This site on the protein component of ribonuclease P from Gammaproteobacteria presents two kinds of chemistry side by side. Aromatic and aliphatic groups from a helix and neighboring strands lie among lysines and arginines, so a binder has to cover nonpolar surface while leaving nearby charges paired or in water.

Target sequence: MSTEAFPKTARLLNARDYKPVFDHSRYKVSNKHFLFLATASQARRPRIGLVIAKKHIPKAVQRNRLKRALREAFRLHQANIPLIDIVVLARKDADKLPPVELRSMINKLIDDIITREARDTKEKDKKATRQQETLHK

The starting design was a helical minibinder of 69 residues: SEAGRQRKAFREMKAGALRRFQEMKDRGMDQREGEEMYRQLRRAEKRSFPAALQALILFNAHLLILLAQ

Co-folded model of the target and the binder:
Amino acid sequence: MSTEAFPKTARLLNARDYKPVFDHSRYKVSNKHFLFLATASQARRPRIGLVIAKKHIPKAVQRNRLKRALREAFRLHQANIPLIDIVVLARKDADKLPPVELRSMINKLIDDIITREARDTKEKDKKATRQQETLHK
Amino acid sequence: SEAGRQRKAFREMKAGALRRFQEMKDRGMDQREGEEMYRQLRRAEKRSFPAALQALILFNAHLLILLAQ
Repeated sequence: MSTEAFPKTARLLNARDYKPVFDHSRYKVSNKHFLFLATASQARRPRIGLVIAKKHIPKAVQRNRLKRALREAFRLHQANIPLIDIVVLARKDADKLPPVELRSMINKLIDDIITREARDTKEKDKKATRQQETLHK
Repeated sequence: SEAGRQRKAFREMKAGALRRFQEMKDRGMDQREGEEMYRQLRRAEKRSFPAALQALILFNAHLLILLAQ
């Protein structure tokens, strides 16, 4: 039954998990409906924490729909997500998106983070190579 | 201890949220929703640590959304 596609180890659970994301968010990707915050993970896999507030999304059924959509998109992308922790904040009216647009928007935001992290890794590798070449004499 | 490290992280994250809340005040931003969320955080702190953490995460997220506008 449970494939463990979304195990406890994939979740931000406690204060130590959330604090670095709020304090040191390296990537902030947002639009009208969502804000994604991300920073380097302290775990050996990518993790996600969901912030879906009653004041933004009043109906519980809609909050649960958003949670399911976000978890599904994270699960389907997790092999491509680098070692980062992501906090997702749902903004007002995110529950008003039709299902196709919701999935597309979530996927695009995840892809944006992946692209930014890949660029940062590439730049770090280039700097390390240049430093090694400089010391090469 | 792990319990001590969790309480320390909570306190530091709460201090960060309060600094953001003060920044909103300094900018002249509407504070009614933030004050209500802070009251909810204080109530949750009296109930349990898990409740307090959830309330603090929501408070921090609210402040980040408003300050990002």

All structures and effects on binding described here were computed, and none was measured. Each design was made from, and compared with, the best one so far, called the parent.

## Design 1: residues 49 and 65

F49S+I65L was predicted to stabilize the complex, and the design became the parent. Both positions lie in binder helix 3. F49 had only grazed target A15, and serine made no lasting contact. L65 kept the isoleucine's packing against target L35 and R91 but lost L89. These contacts do not explain the gain.

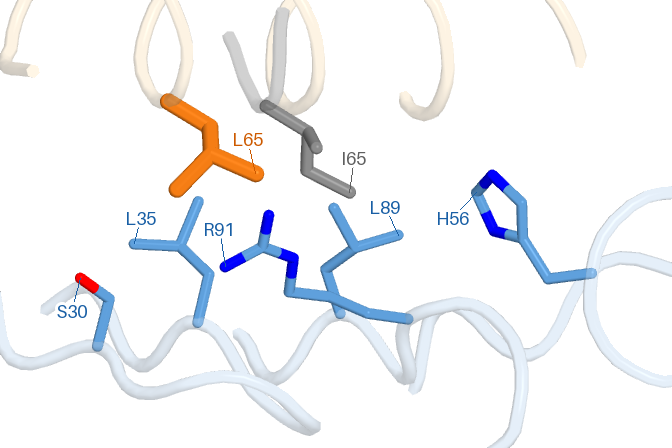
I65L near target L35, L89 and R91, with the old side chain in gray, the new one in orange and target residues in blue. Dashes in these pictures mark polar contacts in a single prediction; some don't hold up in repeat predictions, and the text doesn't count them.

## Design 2: residues 2 and 33

The E2Q+E33W variant was about equal to the parent in predicted binding and was not kept. In binder helix 1, Q2 replaced a salt bridge to target R16 with a hydrogen bond. In helix 2, W33 replaced a salt bridge to target K55 with packing. Both ion pairs seemed replaceable, although a new one between binder R20 and target D23 may have compensated.

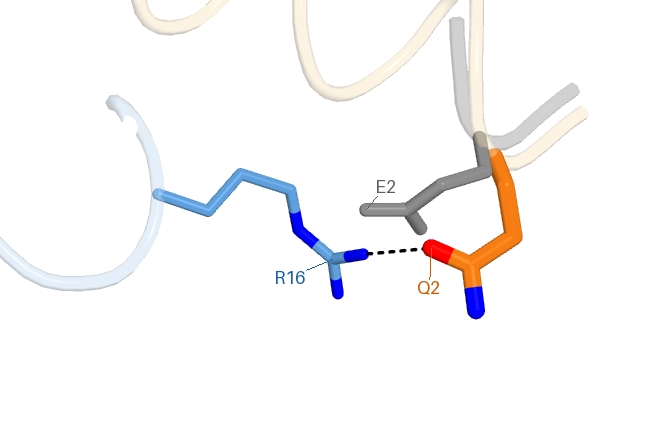
E2Q beside target R16.

## Design 3: residues 5, 9, 20 and 58

With R5P+A9I+R20F+L58K in place, predicted engagement of the target was far worse, and the binder could not be placed reliably. In the parent, R5 and A9 lay against target R16, R20 hydrogen-bonded to the backbone of target F22, and L58 covered target V51 and A53. A proline within a helix and a charge on nonpolar surface were both plausible causes.

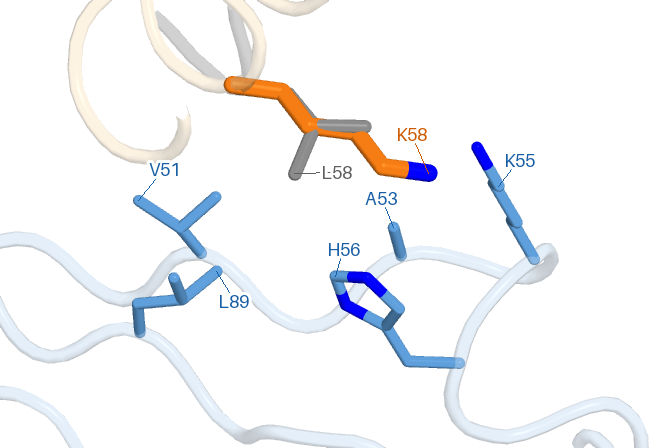
L58K laid onto the parent's pose, near target V51, A53 and L89.

## Design 4: residues 6 and 9

Q6V+A9G greatly destabilized the modelled complex. Binder Q6 had hydrogen-bonded to target N14 and to the backbone of A15 and R16, which a valine side chain cannot do. Glycine gave up most of binder A9's packing on the same A15 and R16, and it also favors helices less. Either substitution could have loosened helix 1.

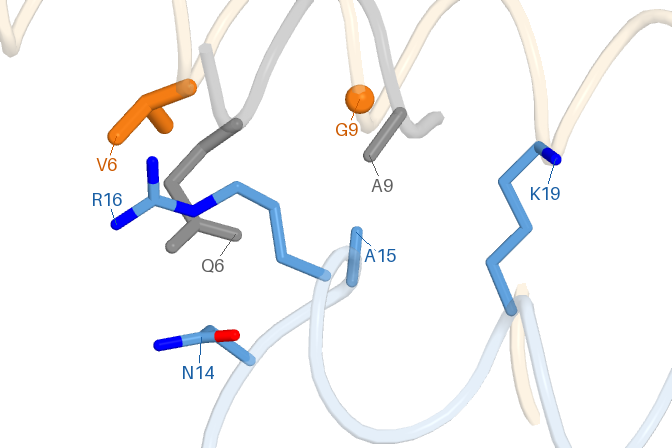
Q6V+A9G opposite target N14, A15 and R16.

## Design 5: residues 5, 20, 36 and 64

The R5F+R20E+E36I+L64V variant was predicted to be a far weaker binder than the parent. F5 still leaned on target R16, position 36 stayed out of contact, and V64 added target L37 and L89 to its F22 contact. However, E20 lost the arginine's hydrogen bond to the F22 backbone, and binder E12 lost its salt bridge to target K19. The polar losses may have outweighed the extra packing.

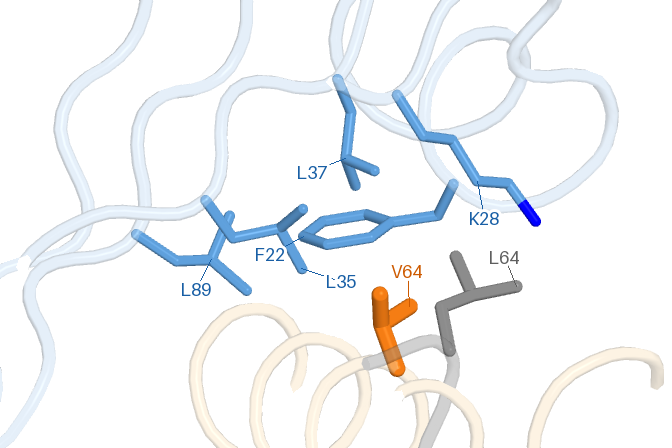
L64V among target F22, L37 and L89.

## Design 6: residues 2, 57, 60 and 61

With E2D+I57W+N60K+A61I, the target was expected to be engaged far worse, and no dependable binding geometry emerged. The parent's I57, N60 and A61 all met target F22, with I57 also reaching Y18 and V51. Enlarging them together probably overcrowded this patch, though no single substitution could be blamed.

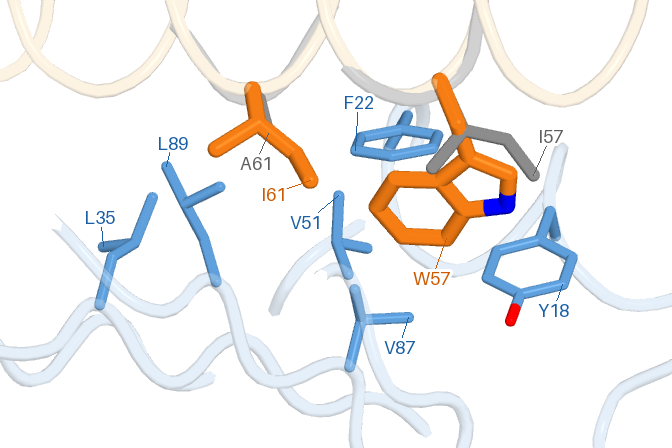
I57W+A61I laid onto the parent's pose, near target Y18, F22, V51 and L89.

## Design 7: residues 13 and 60

M13W+N60F was computed to destabilize the complex severely. W13 retained the methionine's target neighbors, A15, Y18, K19 and F22, and F60 stayed against F22. Elsewhere, binder Q6 lost its hydrogen bond to the target R16 backbone and binder E12 separated from target K19. The larger rings may have displaced helix 1, at a cost that a new hydrogen bond from binder H62 to target K55 did not repay.

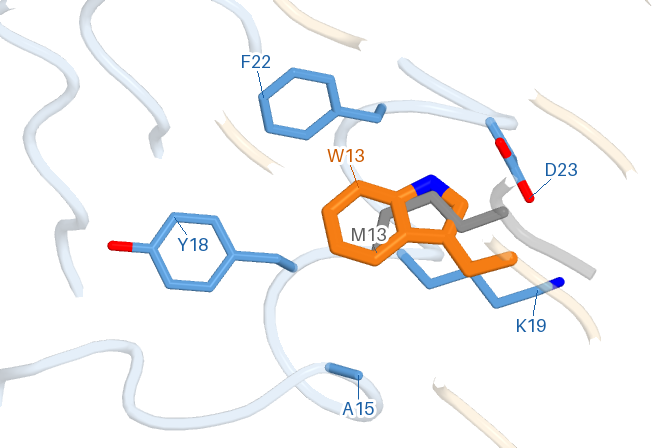
M13W against target A15, Y18, K19 and F22.

## Design 8: residues 5 and 13

The R5F+M13Q variant was a much weaker binder in the prediction. F5 preserved packing with target R16, but Q13 lost target A15 and Y18, and binder L58 came away from target V51. Glutamine is close to methionine in size, so its polar amide may have been a poor match for this surface. R5F could also have contributed.

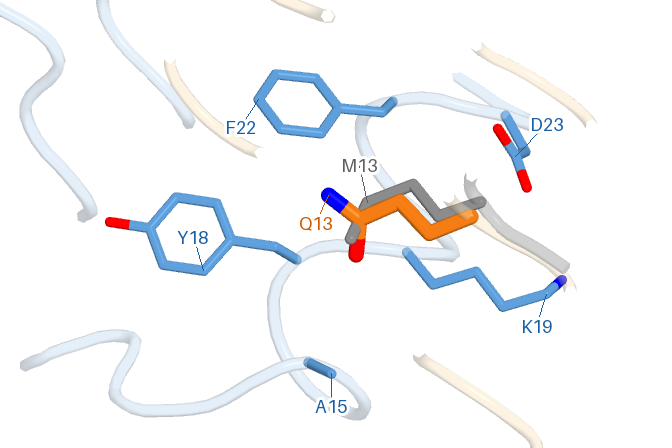
M13Q with target A15, Y18, K19 and F22.

## Design 9: residues 53, 60, 61 and 65

With L53V+N60W+A61V+L65V in helix 3, modelled engagement fell far below the parent's. V53 and W60 kept their predecessors' partners and V61 added target V51, while V65 drew back from target L35 and R91. In helix 1, Q6 lost hydrogen bonds to target N14 and the R16 backbone, and M13 lost target Y18. Reshaping one helix apparently disturbed the seating of another.

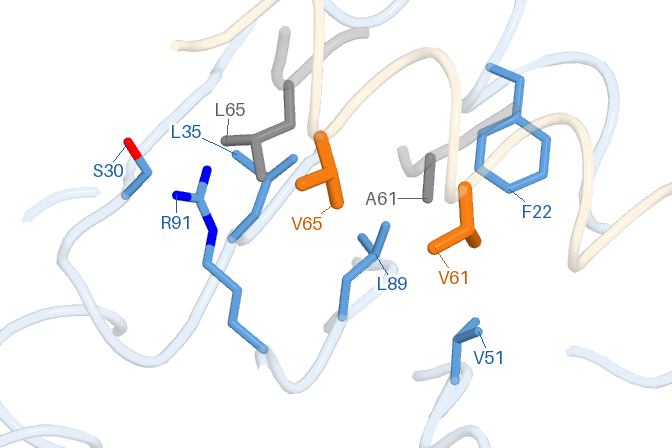
A61V+L65V facing target F22, L35, V51, L89 and R91.

## Design 10: residues 60 and 65

N60Q+L65A left the predicted stability of the complex about unchanged, and the parent was retained. Q60 rested against target F22 as asparagine had, whereas A65 gave up most of the leucine's contact with target L35 and R91. This suggested that packing at binder position 65 was dispensable, unless the glutamine offset its loss.

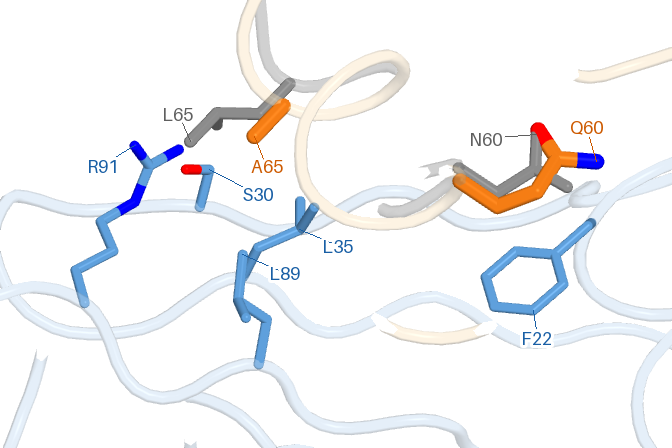
N60Q+L65A near target F22, L35 and R91.

## Design 11: residues 13 and 33

The M13R+E33G variant was predicted to bind far more weakly, and its position on the target was uncertain. Arginine put a charge where methionine had covered target Y18 and F22, close to the like charge of K19. Glycine removed the acid that had paired with target K55. Since design 2 tolerated losing that pair, M13R was the likelier cause, although glycine might also have weakened helix 2.

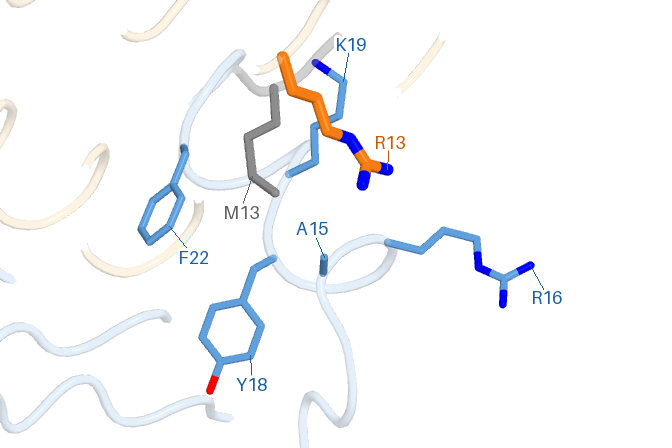
M13R with target A15, Y18, K19 and F22.

## Design 12: residues 61 and 65

A61V+L65F stabilized the modelled complex, and this design became the parent. V61 kept target F22 and L89 and added L35 and L37. F65 left target R91 and spread across K28, V29, S30, L35, F36 and L37. Binder L58 and L64 also picked up target L89 and K28, respectively. Broader coverage of the target's strands was a likely reason for the gain.

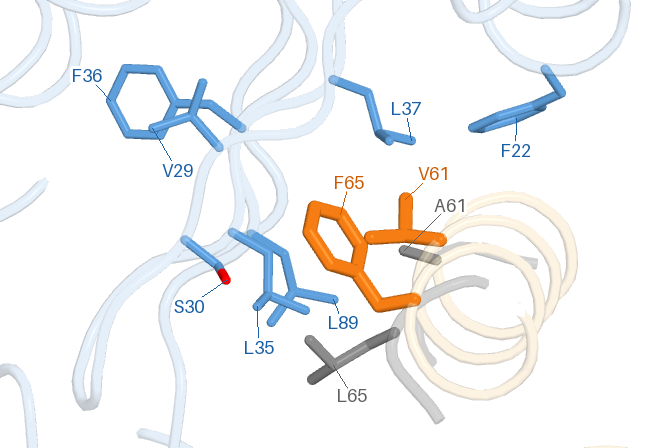
A61V+L65F against target F22, V29, S30, L35, L37 and L89.

## Design 13: residues 20 and 58

With R20V+L58K in place, predicted engagement was far worse than for the new parent. V20 lost the hydrogen bond to the target F22 backbone. K58 only brushed target V51, where leucine had covered V51, A53 and L89, and binder I57 and V61 lost packing too. As in design 3, the cost of burying a lysine offered an explanation, but both designs also replaced binder R20.

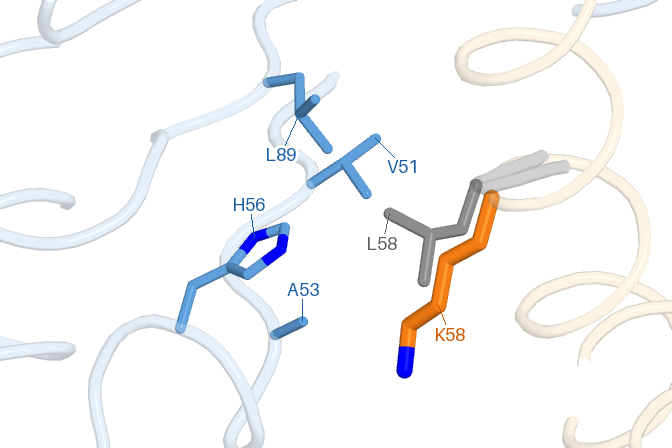
L58K near target V51, A53, H56 and L89.

## Design 14: residues 31, 61, 64 and 65

The Q31M+V61A+L64H+F65L variant was predicted to be a stronger binder and became the parent. It reversed both substitutions of design 12, with A61 now on target V51 and L89, and L65 on target L35, L89 and R91. M31, in a binder loop, made no persistent target contact.

H64 packed against target F22 and L37 and hydrogen-bonded to the F22 backbone, while binder R20 gave up its own bond there. Binder A68 gained target L35, although M13 lost target F22 and L58 lost target V51. Histidine's ability to pack and hydrogen-bond at once was a plausible source of the gain, but L64H was never tested alone.

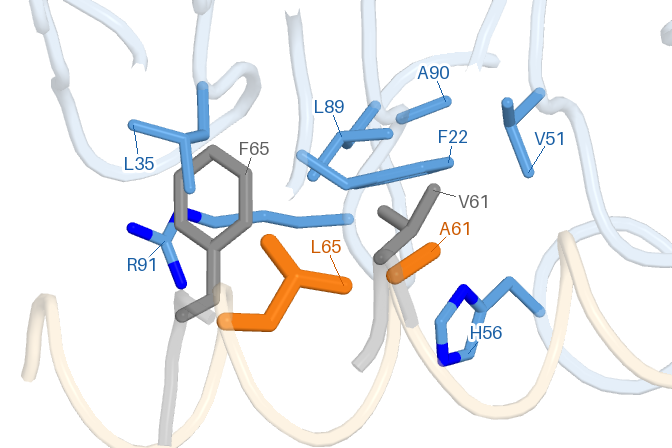
V61A+F65L near target L35, V51, L89 and R91, with the old binder laid onto the new pose.

## Design 15: residues 9, 20, 37 and 53

With A9Y+R20Y+M37R+L53V, the target was engaged less well in the prediction. Y9 still lay on target A15 and R16, but binder Q6 lost its hydrogen bonds to their backbone, perhaps because the ring held helix 1 away. Y20 made no lasting contact, R37 gave up most of the methionine's packing with target K55, and V53 lost target A15, so the cost may have been shared.

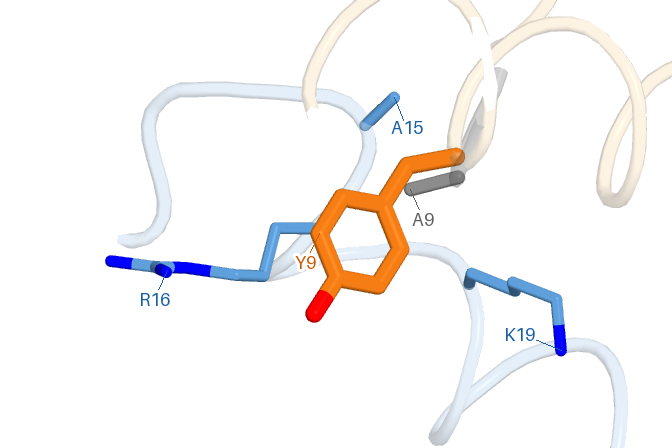
A9Y beside target A15, R16 and K19.

## Design 16: residues 20, 53, 57 and 60

R20L+L53V+I57A+N60W was predicted to destabilize the complex greatly. Binder R20 had little contact left to lose. A57 no longer reached target V51, V53 traded target A15 for Y18, and W60 extended to target K19. Despite some new packing elsewhere, binder Q6 again lost its hydrogen bonds to the target backbone. Redistributing bulk along helix 3 may have tilted the binder.

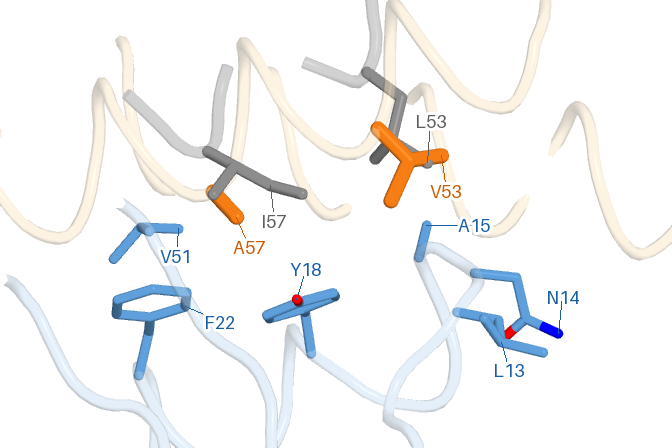
L53V+I57A with target N14, A15, Y18, F22 and V51.

## Design 17: residues 5, 10, 12 and 33

The R5E+F10V+E12D+E33T variant was computed to bind more weakly than the parent. E5 turned a like-charge approach to target R16 into a salt bridge, and position 10 remained marginal. However, the shorter D12 lost the salt bridge to target K19, and T33 lost the one to target K55. These losses may have outweighed the gains, which included binder R20 bonding to target F22 and D23.

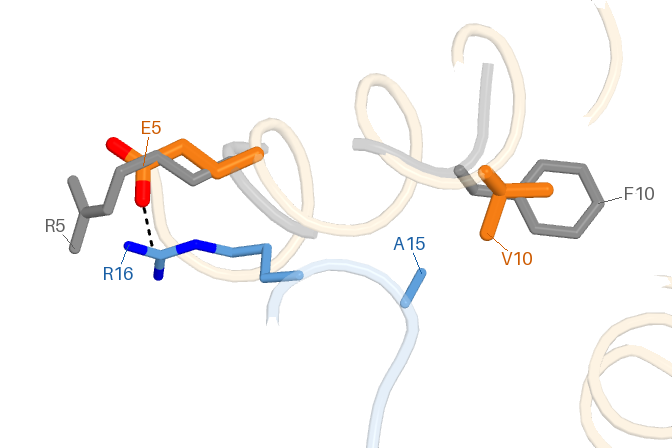
R5E+F10V near target A15 and R16.

## What the target wants from a binder

Design 14 was the best overall, with predicted binding far better than that of the starting design. Its net substitutions were Q31M+F49S+L64H+I65L, and its interface was modelled with confidence.

Final sequence: SEAGRQRKAFREMKAGALRRFQEMKDRGMDMREGEEMYRQLRRAEKRSSPAALQALILFNAHLHLLLAQ

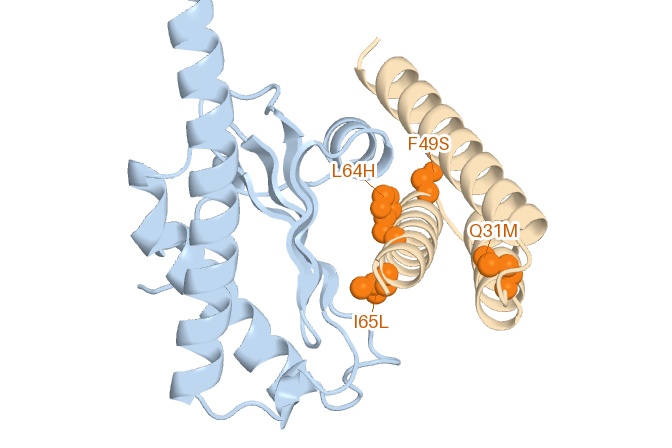
The final complex, with the target in pale blue, the binder in pale orange and side chains that differ from the start as orange spheres.

On binder helix 1, the predictions favored a close fit to the target stretch from N14 to K19. That meant glutamine at position 6 to hydrogen-bond to the backbone, alanine at 9, a glutamate at 12 long enough to pair with target K19, and a flexible, nonpolar methionine at 13. The salt bridges from binder positions 2 and 33 appeared more negotiable.

On helix 3, they favored aliphatic side chains at 53, 57 and 58 over target A15, Y18, F22, V51 and A53, with an amide at 60 and alanine or valine at 61. Histidine at 64 offered both packing and a backbone hydrogen bond at target F22. Binder position 65 accommodated alanine, leucine or phenylalanine, depending on its neighbors.

The predictions disfavored designs with a positive charge at binder position 13 or 58, a large ring at 9, 13 or 60, or a marked size change at 57. Because the substitutions came in groups, these assignments remain inferences. The most useful recurring warning was that designs with new bulk fared poorly when binder Q6 lost hydrogen bonds to the target backbone.